Biochemist: The site on this bacterial MmcQ/YjbR family DNA-binding protein mixes aromatic rings with charged side chains and loop backbone. How does a nanobody cover the greasy parts without leaving polar groups stranded?

The target sequence is MSSPAEKLRRELDAVPGLRGRGPVSYDYGKWVDGTHHLLVTLFGERSAEEIGFLEIVGEGAEARGWGLPLAPQNPWGMQARLERAEEYLRRLLAAVEAATSQSR

The starting nanobody is EVQLVESGGGLVQPGGSLRLSCAASGFTISDYVMAWFRQAPGKEREFVAESLNADRTDYGASVVGRFTMSRDDSKNTVYLQMNSLRAEDTAVYYCAAVTRDSRSFEFDYWGQGTLVTVSS

In silico complex, binder last:
């Protein structure tokens, strides 16, 4: 059975592939949707973790990648949001791992 | 009352081409994100193409460069031109639709599918 840290790592590990192919709205939206559900499962609805993630990736049409700028350098486009989301998840994973090691 | 009806599937040799059609009724496609998906036996449904509007279409990695999706608003129909077909393109192809304002990731309407078989 996968631990919270293992589940977060799987979503984090998917990001380089998404960024490398450039912005494809379906793949962005699928990743955002899956990661959002995971964060709600792990931390609860309206948790700081969920809210912080949504602030980065967007909600509604933006969470699907619809209407987001295609240029890779645009700070509001899918590429930039994935970069920020990757860093955000890396911080969450580190916190989860630290909490787990304290139980000794 | 909403229907999506795919047609144009069939048997084709590797390297060949097919053009699929999806006729919509009960709504106007110009208000919708239209998409193609496919499902091979024993596999999960795979994203093929998504037309966000007249100017933007995104493709799955396995088909980019070979497949082209288009719209004809006067016929309320979308198409999938499939070129350079391979055996791994064998699947039932589904048309799907969702409004642009949808807050759900899922597509709301699905067709019954049309079978494409690529075999030598």
């Amino acid at each position: 059975m996968s631990s919270p840290a293992e589940k977060l790592r799987r979503e984090l590990d998917a990001v380089p592939g998404l960024r490398g192919r450039g912005p494809v709205s379906y793949d962005y939206g699928k990743w955002v949707d899956g990661t959002h559900h995971l964060l709600v499962t792990l931390f609860g609805e309206r948790s700081a973790e969920e809210i912080g993630f949504l602030e980065i990736v967007g909600e509604g049409a933006e969470a699907r990648g619809w209407g987001l700028p295609l240029a890779p350098q645009n700070p509001w486009g899918m590429q930039a949001r994935l970069e920020r989301a990757e860093e955000y998840l890396r911080r969450l994973l580190a916190a989860v791992e630290a909490a787990t090691s304290q139980s000794r | 009352e909403v229907q999506l009806v795919e047609s144009g599937g069939g048997l084709v040799q590797p390297g060949g081409s097919l053009r699929l059609s999806c006729a919509a009724s009960g709504f106007t496609i110009s208000d919708y994100v239209m998409a193609w998906f496919r499902q091979a036996p024993g596999k999960e449904r795979e994203f093929v193409a998504e037309s966000l509007n007249a100017d933007r279409t995104d493709y799955g990695a396995s088909v980019v460069g070979r497949f082209t999706m288009s719209r004809d608003d006067s016929k309320n129909t979308v198409y999938l031109q499939m070129n350079s077909l391979r055996a791994e393109d064998t699947a039932v192809y589904y048309c799907a639709a969702v409004t642009r304002d949808s807050r759900s990731f899922e597509f709301d309407y699905w067709g019954q599918g049309t079978l494409v078989t690529v075999s030598s």

Structural biologist: All structures and binding effects here are computed, not measured. Numbering runs sequentially along each chain, with no antibody scheme. At the start, binder Val33, Glu50, Leu52 and Val98 surround Trp66 in a target loop. Framework Phe37 and Phe47 meet Tyr26 on a target helix, while CDR2 hydrogen-bonds to target Ser25.

Biochemist: Take Phe105 to Tyr, in CDR3. The phenylalanine packs against target Tyr26, Gly29, Lys30 and Asp33, and its backbone hydrogen-bonds to Arg64.

Structural biologist: The calculation disfavors it, and the starting design stays. The variant has no reliable pose, so its contacts can't be read. Perhaps the helix face leaves no room for a hydroxyl.

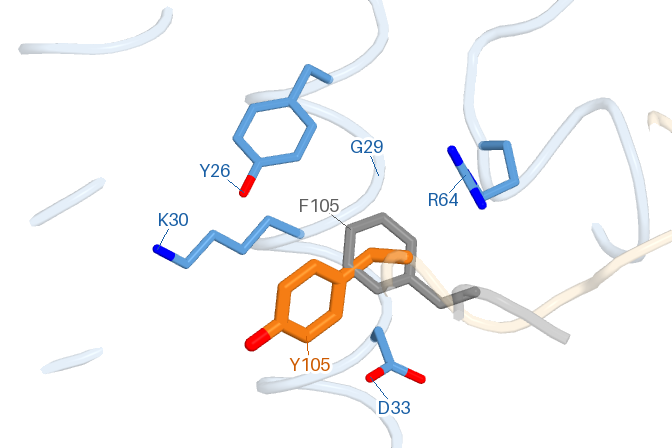
Phe105 to Tyr near target Tyr26, Lys30 and Asp33, with the old side chain gray, the new one orange and target residues blue. Only one of the repeated predictions is pictured each time, with dashes for its possible hydrogen bonds; some don't hold up in repeat predictions, and the text doesn't count them.

Biochemist: What about Ser102 to Asp, also in CDR3? The serine only grazes target Arg64.

Structural biologist: Predicted affinity falls. Aspartate brushes Arg64 and Trp66 without forming a salt bridge, and binder Phe105 loses its backbone hydrogen bond to Arg64. The new side chain may disturb the loop, despite the apparently complementary charge.

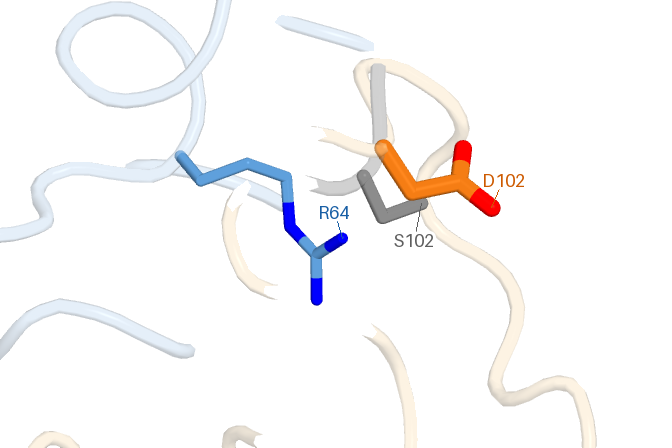
Ser102 to Asp beside target Arg64.

Biochemist: In CDR2, Leu52 rests against target Trp66. How does Leu52 to Tyr fare?

Structural biologist: It is about level by the score, so leucine stays. Tyrosine also packs on Trp66, and the larger ring apparently adds nothing useful.

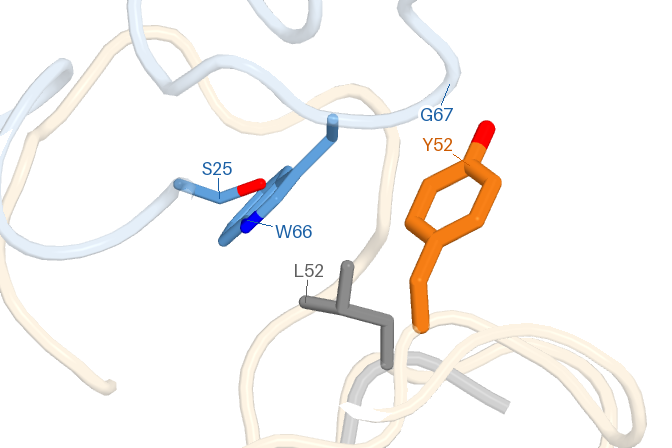
Leu52 to Tyr with target Ser25, Trp66 and Gly67.

Biochemist: And Ser102 to Gly, removing the side chain that skims target Arg64?

Structural biologist: That is predicted to boost binding, and it becomes the best design so far. Glycine lies lightly against target Gly60, Ala61, Arg64 and Trp66. Those contacts are faint, so I suspect the benefit comes from a loop that can sit closer or adopt backbone angles that are awkward for serine.

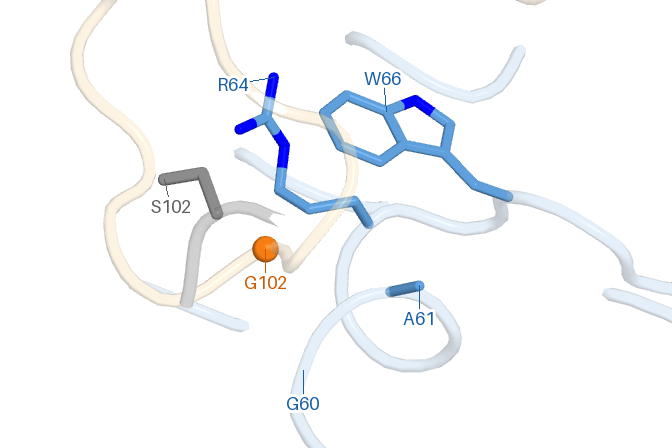
Ser102 to Gly with target Gly60, Ala61, Arg64 and Trp66.

Biochemist: With Gly102 in place, consider Val33 to Ile in CDR1, where valine packs against target Trp66.

Structural biologist: The variant is inferior by the score, and valine is kept. Isoleucine still meets Trp66, and binder Leu52 gains contact with target Ser25. The contacts don't explain the decline, though the extra carbon might crowd its neighbors.

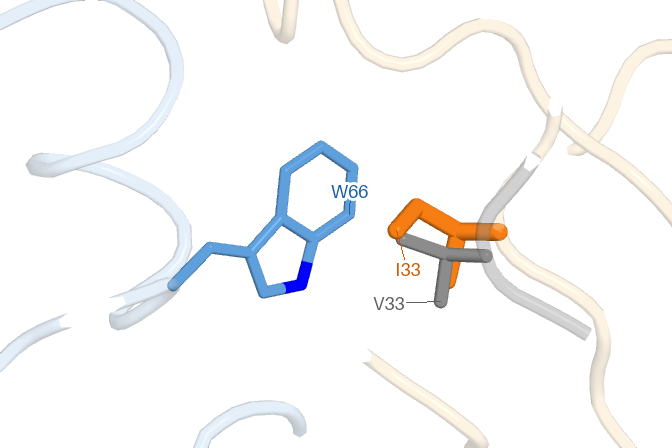
Val33 to Ile beside target Trp66.

Biochemist: What happens with Gly102 to Gln? The glycine just reaches target Gly60, Ala61, Arg64 and Trp66.

Structural biologist: Predicted affinity drops, so glycine remains. Glutamine retains only glancing contact with Gly60 and Arg64. Serine, aspartate and glutamine all trail glycine, which suggests this part of the loop does best without a side chain.

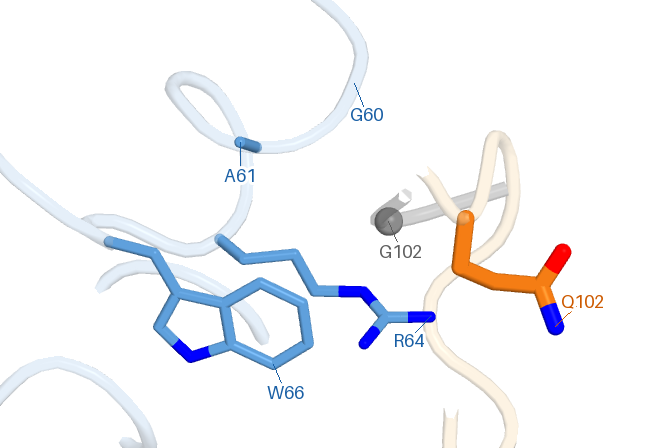
Gly102 to Gln with target Gly60, Ala61, Arg64 and Trp66.

Biochemist: Leu52 to Thr puts a smaller, more polar residue where leucine touches target Trp66. What follows?

Structural biologist: Predicted binding is essentially unchanged, and leucine is retained. Threonine maintains the Trp66 contact. Since tyrosine does too, this position seems to accept quite different sizes.

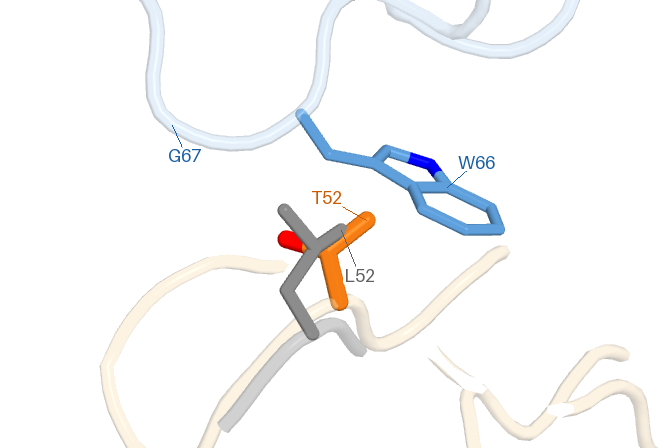
Leu52 to Thr with target Trp66 and Gly67.

Biochemist: Val98, in CDR3, also lies against target Trp66. How about Val98 to Ile?

Structural biologist: The calculation favors it, and Ile98 joins Gly102 in the best design so far. Isoleucine packs on the same ring, and binder Glu50 gains a salt bridge to target Arg64. The added carbon may fill a small gap beside the indole, although the new ion pair could also contribute.

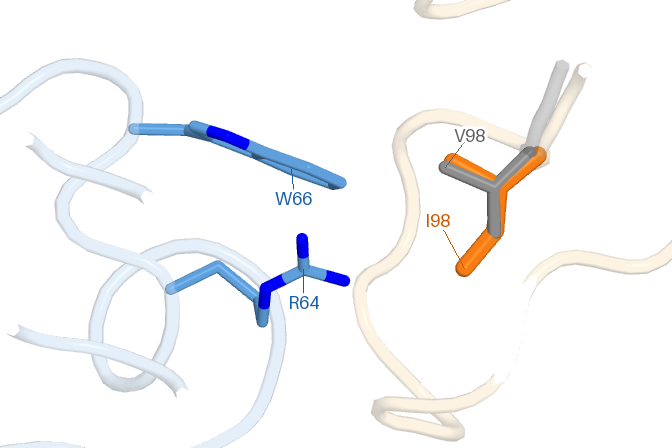
Val98 to Ile with target Arg64 and Trp66.

Biochemist: Consider Asp58 to Thr in CDR2. The aspartate contacts target Val24 and hydrogen-bonds to both the side chain and backbone of Ser25.

Structural biologist: This substitution is predicted to diminish binding and is dropped. Threonine hardly reaches Ser25. Binder Glu50 picks up a hydrogen bond to that serine but loses its salt bridge to Arg64. Threonine probably lacks the reach and geometry to make aspartate's pair of bonds.

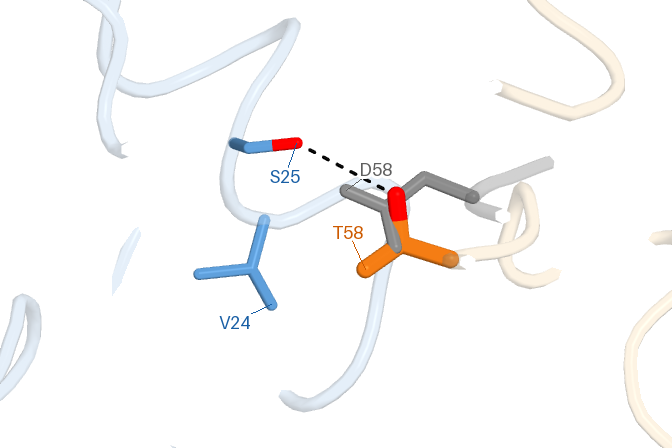
Asp58 to Thr with target Val24 and Ser25.

Biochemist: And Phe105 to His? The phenyl ring now lies against target Tyr26, Gly29, Lys30, Asp33 and Arg64, with the backbone still bonded to Arg64.

Structural biologist: Predicted affinity falls sharply, so phenylalanine stays. Histidine touches and hydrogen-bonds to Asp33 but gives up the other contacts. Binder Glu50 loses its bonds to Arg64 and Trp66, and binder Asp101 loses a backbone hydrogen bond to target Ala61. Taken with tyrosine, this suggests the helix face prefers a wholly nonpolar ring.

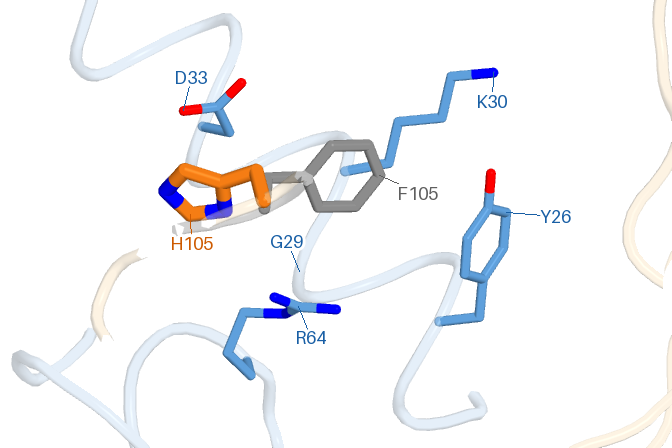
Phe105 to His with target Tyr26, Gly29, Lys30, Asp33 and Arg64.

Biochemist: What does Ile98 to Tyr do, given that isoleucine packs against target Trp66?

Structural biologist: It is strongly disfavored by the calculation, and isoleucine is kept. No dependable pose emerges. My guess is that a space suited to valine or isoleucine cannot easily hold an aromatic ring.

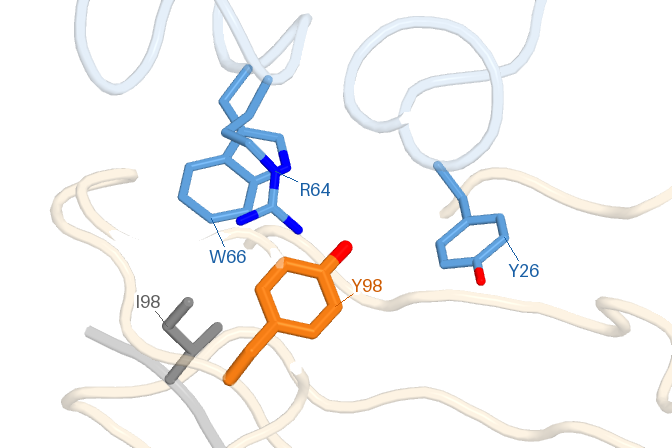
Ile98 to Tyr with target Tyr26, Arg64 and Trp66.

Biochemist: In CDR2, Arg56 hydrogen-bonds to target Ser25 and leans on Leu70. What comes of Arg56 to Trp?

Structural biologist: Predicted affinity rises, making Trp56, Ile98 and Gly102 the best design so far. Tryptophan spreads over target Ser25, Gly65, Trp66, Gly67 and Leu70, and hydrogen-bonds to the Leu68 backbone. Glycines leave a loop's backbone accessible, which probably suits a flat ring with its own hydrogen-bond donor.

Nearby, binder Glu50 gains a hydrogen bond to Ser25, and Asp58 trades its packing on Val24 for Ser25 and Leu70. The Glu50 salt bridge and the Phe105 backbone bond to Arg64 both disappear, so neither seems indispensable.

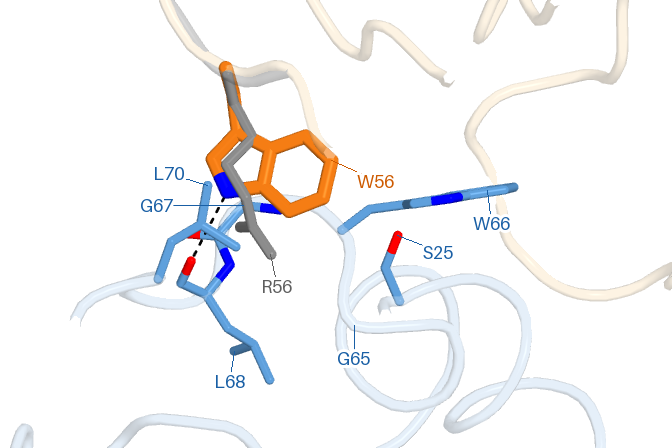
Arg56 to Trp, with the old binder laid onto the new pose, beside target Ser25, Gly65, Trp66, Gly67, Leu68 and Leu70.

Biochemist: With Trp56 present and isoleucine still against target Trp66, how does Ile98 to Tyr compare?

Structural biologist: It is inferior by the score, though less severely than before, and isoleucine stays. This time tyrosine is modelled packing on Trp66. Trp56 may help hold the pose, but the ring at 98 still seems too bulky.

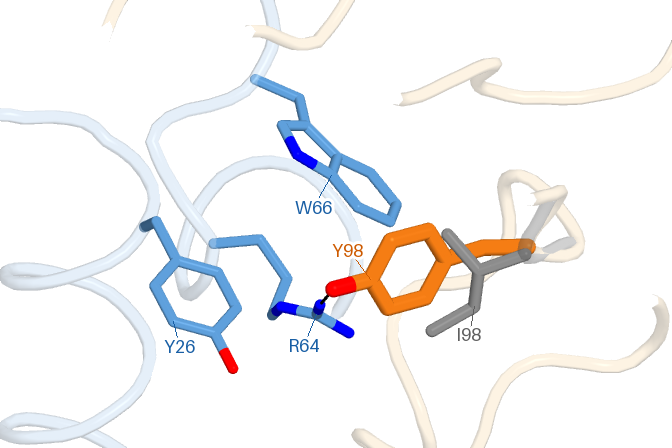
Ile98 to Tyr in the Trp56 design, with target Tyr26, Arg64 and Trp66.

Biochemist: Asp58 to Asn removes a charge. The aspartate has its two hydrogen bonds to target Ser25 and packs against Ser25 and Leu70.

Structural biologist: The calculation finds little difference, and aspartate is retained. Asparagine preserves both bonds and the Ser25 packing, though not the Leu70 contact. Set beside threonine, that implies shape and hydrogen bonding matter more here than charge.

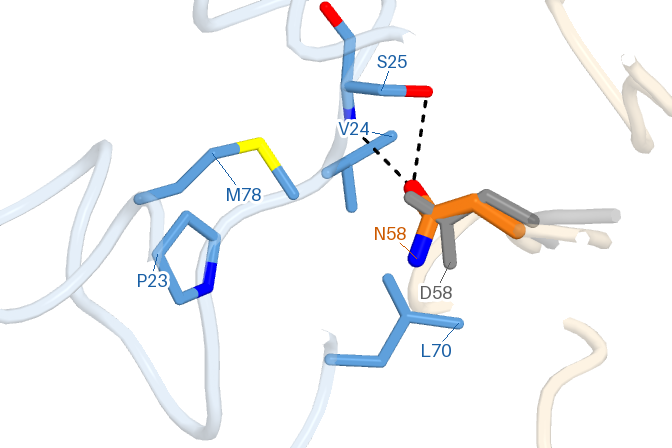
Asp58 to Asn with target Pro23, Val24, Ser25, Leu70 and Met78.

Biochemist: What about Asp101 to Gly in CDR3? The aspartate only skirts target Gly60 and Ala61.

Structural biologist: Predicted affinity holds about steady, and the substitution isn't adopted. Glycine makes no consistent contact with the target, so the aspartate's light touch probably contributes little.

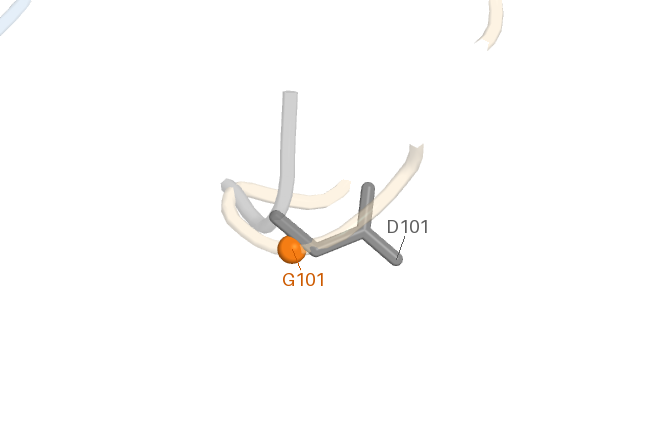
Asp101 to Gly, with no target residue close enough to draw.

Biochemist: Its neighbor Arg100 brushes target Ala61 and Trp66. And Arg100 to His?

Structural biologist: The two are comparable by the score, so arginine stays. Histidine makes the same faint contacts, as might be expected at the rim of an interface.

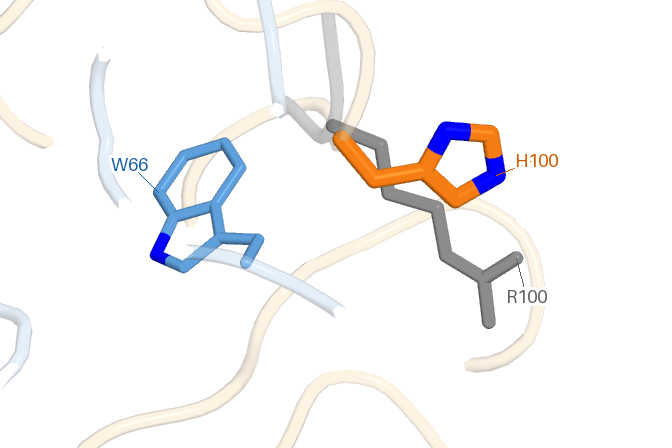
Arg100 to His beside target Trp66.

Biochemist: How does Leu52 to Arg fare, replacing the leucine against target Trp66?

Structural biologist: It is predicted to diminish binding greatly, and leucine is kept. Arginine still packs on Trp66, but binder Trp56 loses its bond to the Leu68 backbone, and both Trp56 and Asp58 lose contact with Leu70. A long, charged side chain may unsettle this part of CDR2. Tyrosine and threonine were tolerated, although both were assessed without Trp56.

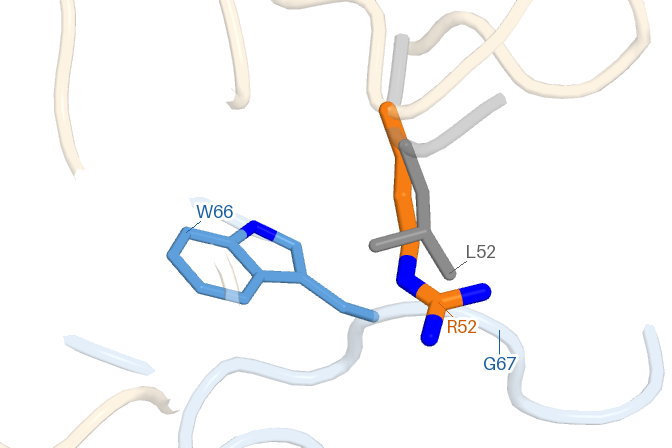
Leu52 to Arg with target Trp66 and Gly67.

Biochemist: And Thr99 to Ser in CDR3, where threonine makes only slight contact with target Trp66?

Structural biologist: The calculation shows no clear preference, so threonine remains. Serine grazes Trp66 in the same way, suggesting the methyl group does little at the interface.

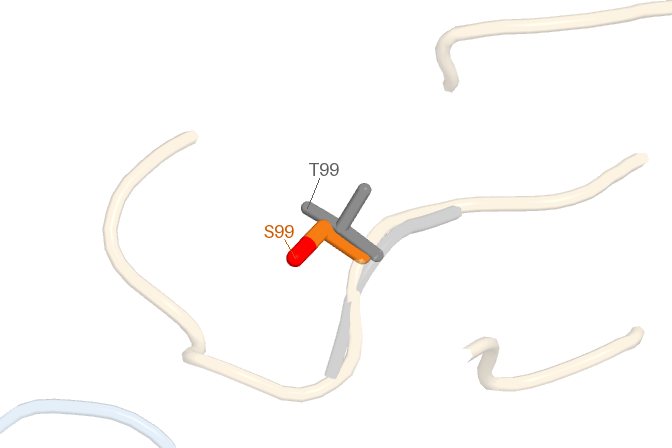
Thr99 to Ser, with no target residue near enough to show.

Biochemist: Which design comes out best overall?

Structural biologist: The one combining Ser102 to Gly, Val98 to Ile and Arg56 to Trp. It is far superior to the start by the score, and its interface is predicted with confidence.

Its sequence is EVQLVESGGGLVQPGGSLRLSCAASGFTISDYVMAWFRQAPGKEREFVAESLNADWTDYGASVVGRFTMSRDDSKNTVYLQMNSLRAEDTAVYYCAAITRDGRSFEFDYWGQGTLVTVSS

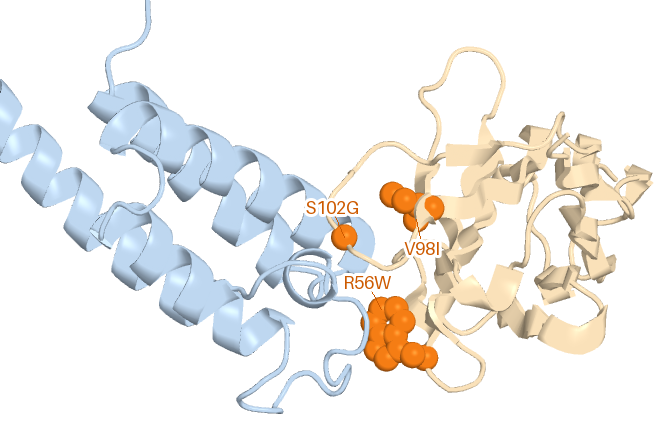
The final complex, with the target pale blue, the binder pale orange and side chains that differ from the start as orange spheres.

Biochemist: So what does this target want from a binder?

Structural biologist: The predictions favor closely fitted nonpolar side chains around target Trp66: valine at binder position 33, isoleucine at 98, and leucine or another uncharged residue at 52. They favor tryptophan at 56, covering the adjoining loop and bonding to its backbone, and phenylalanine at 105 against the Tyr26 helix. Framework Phe37 and Phe47 also cover Tyr26, though neither was varied.

The preferred polar contacts include aspartate or asparagine at 58, bonded twice to target Ser25. Binder Glu50 bonds to Ser25 and Trp66, and the Ser104 backbone to Arg64, but these two positions are likewise untested. Glycine is favored at 102, while 99 through 101 each tolerate the one substitution tried.

The predictions argue against extra bulk at 33, tyrosine at 98, arginine at 52, threonine at 58, polar side chains at 102, and rings bearing polar groups at 105.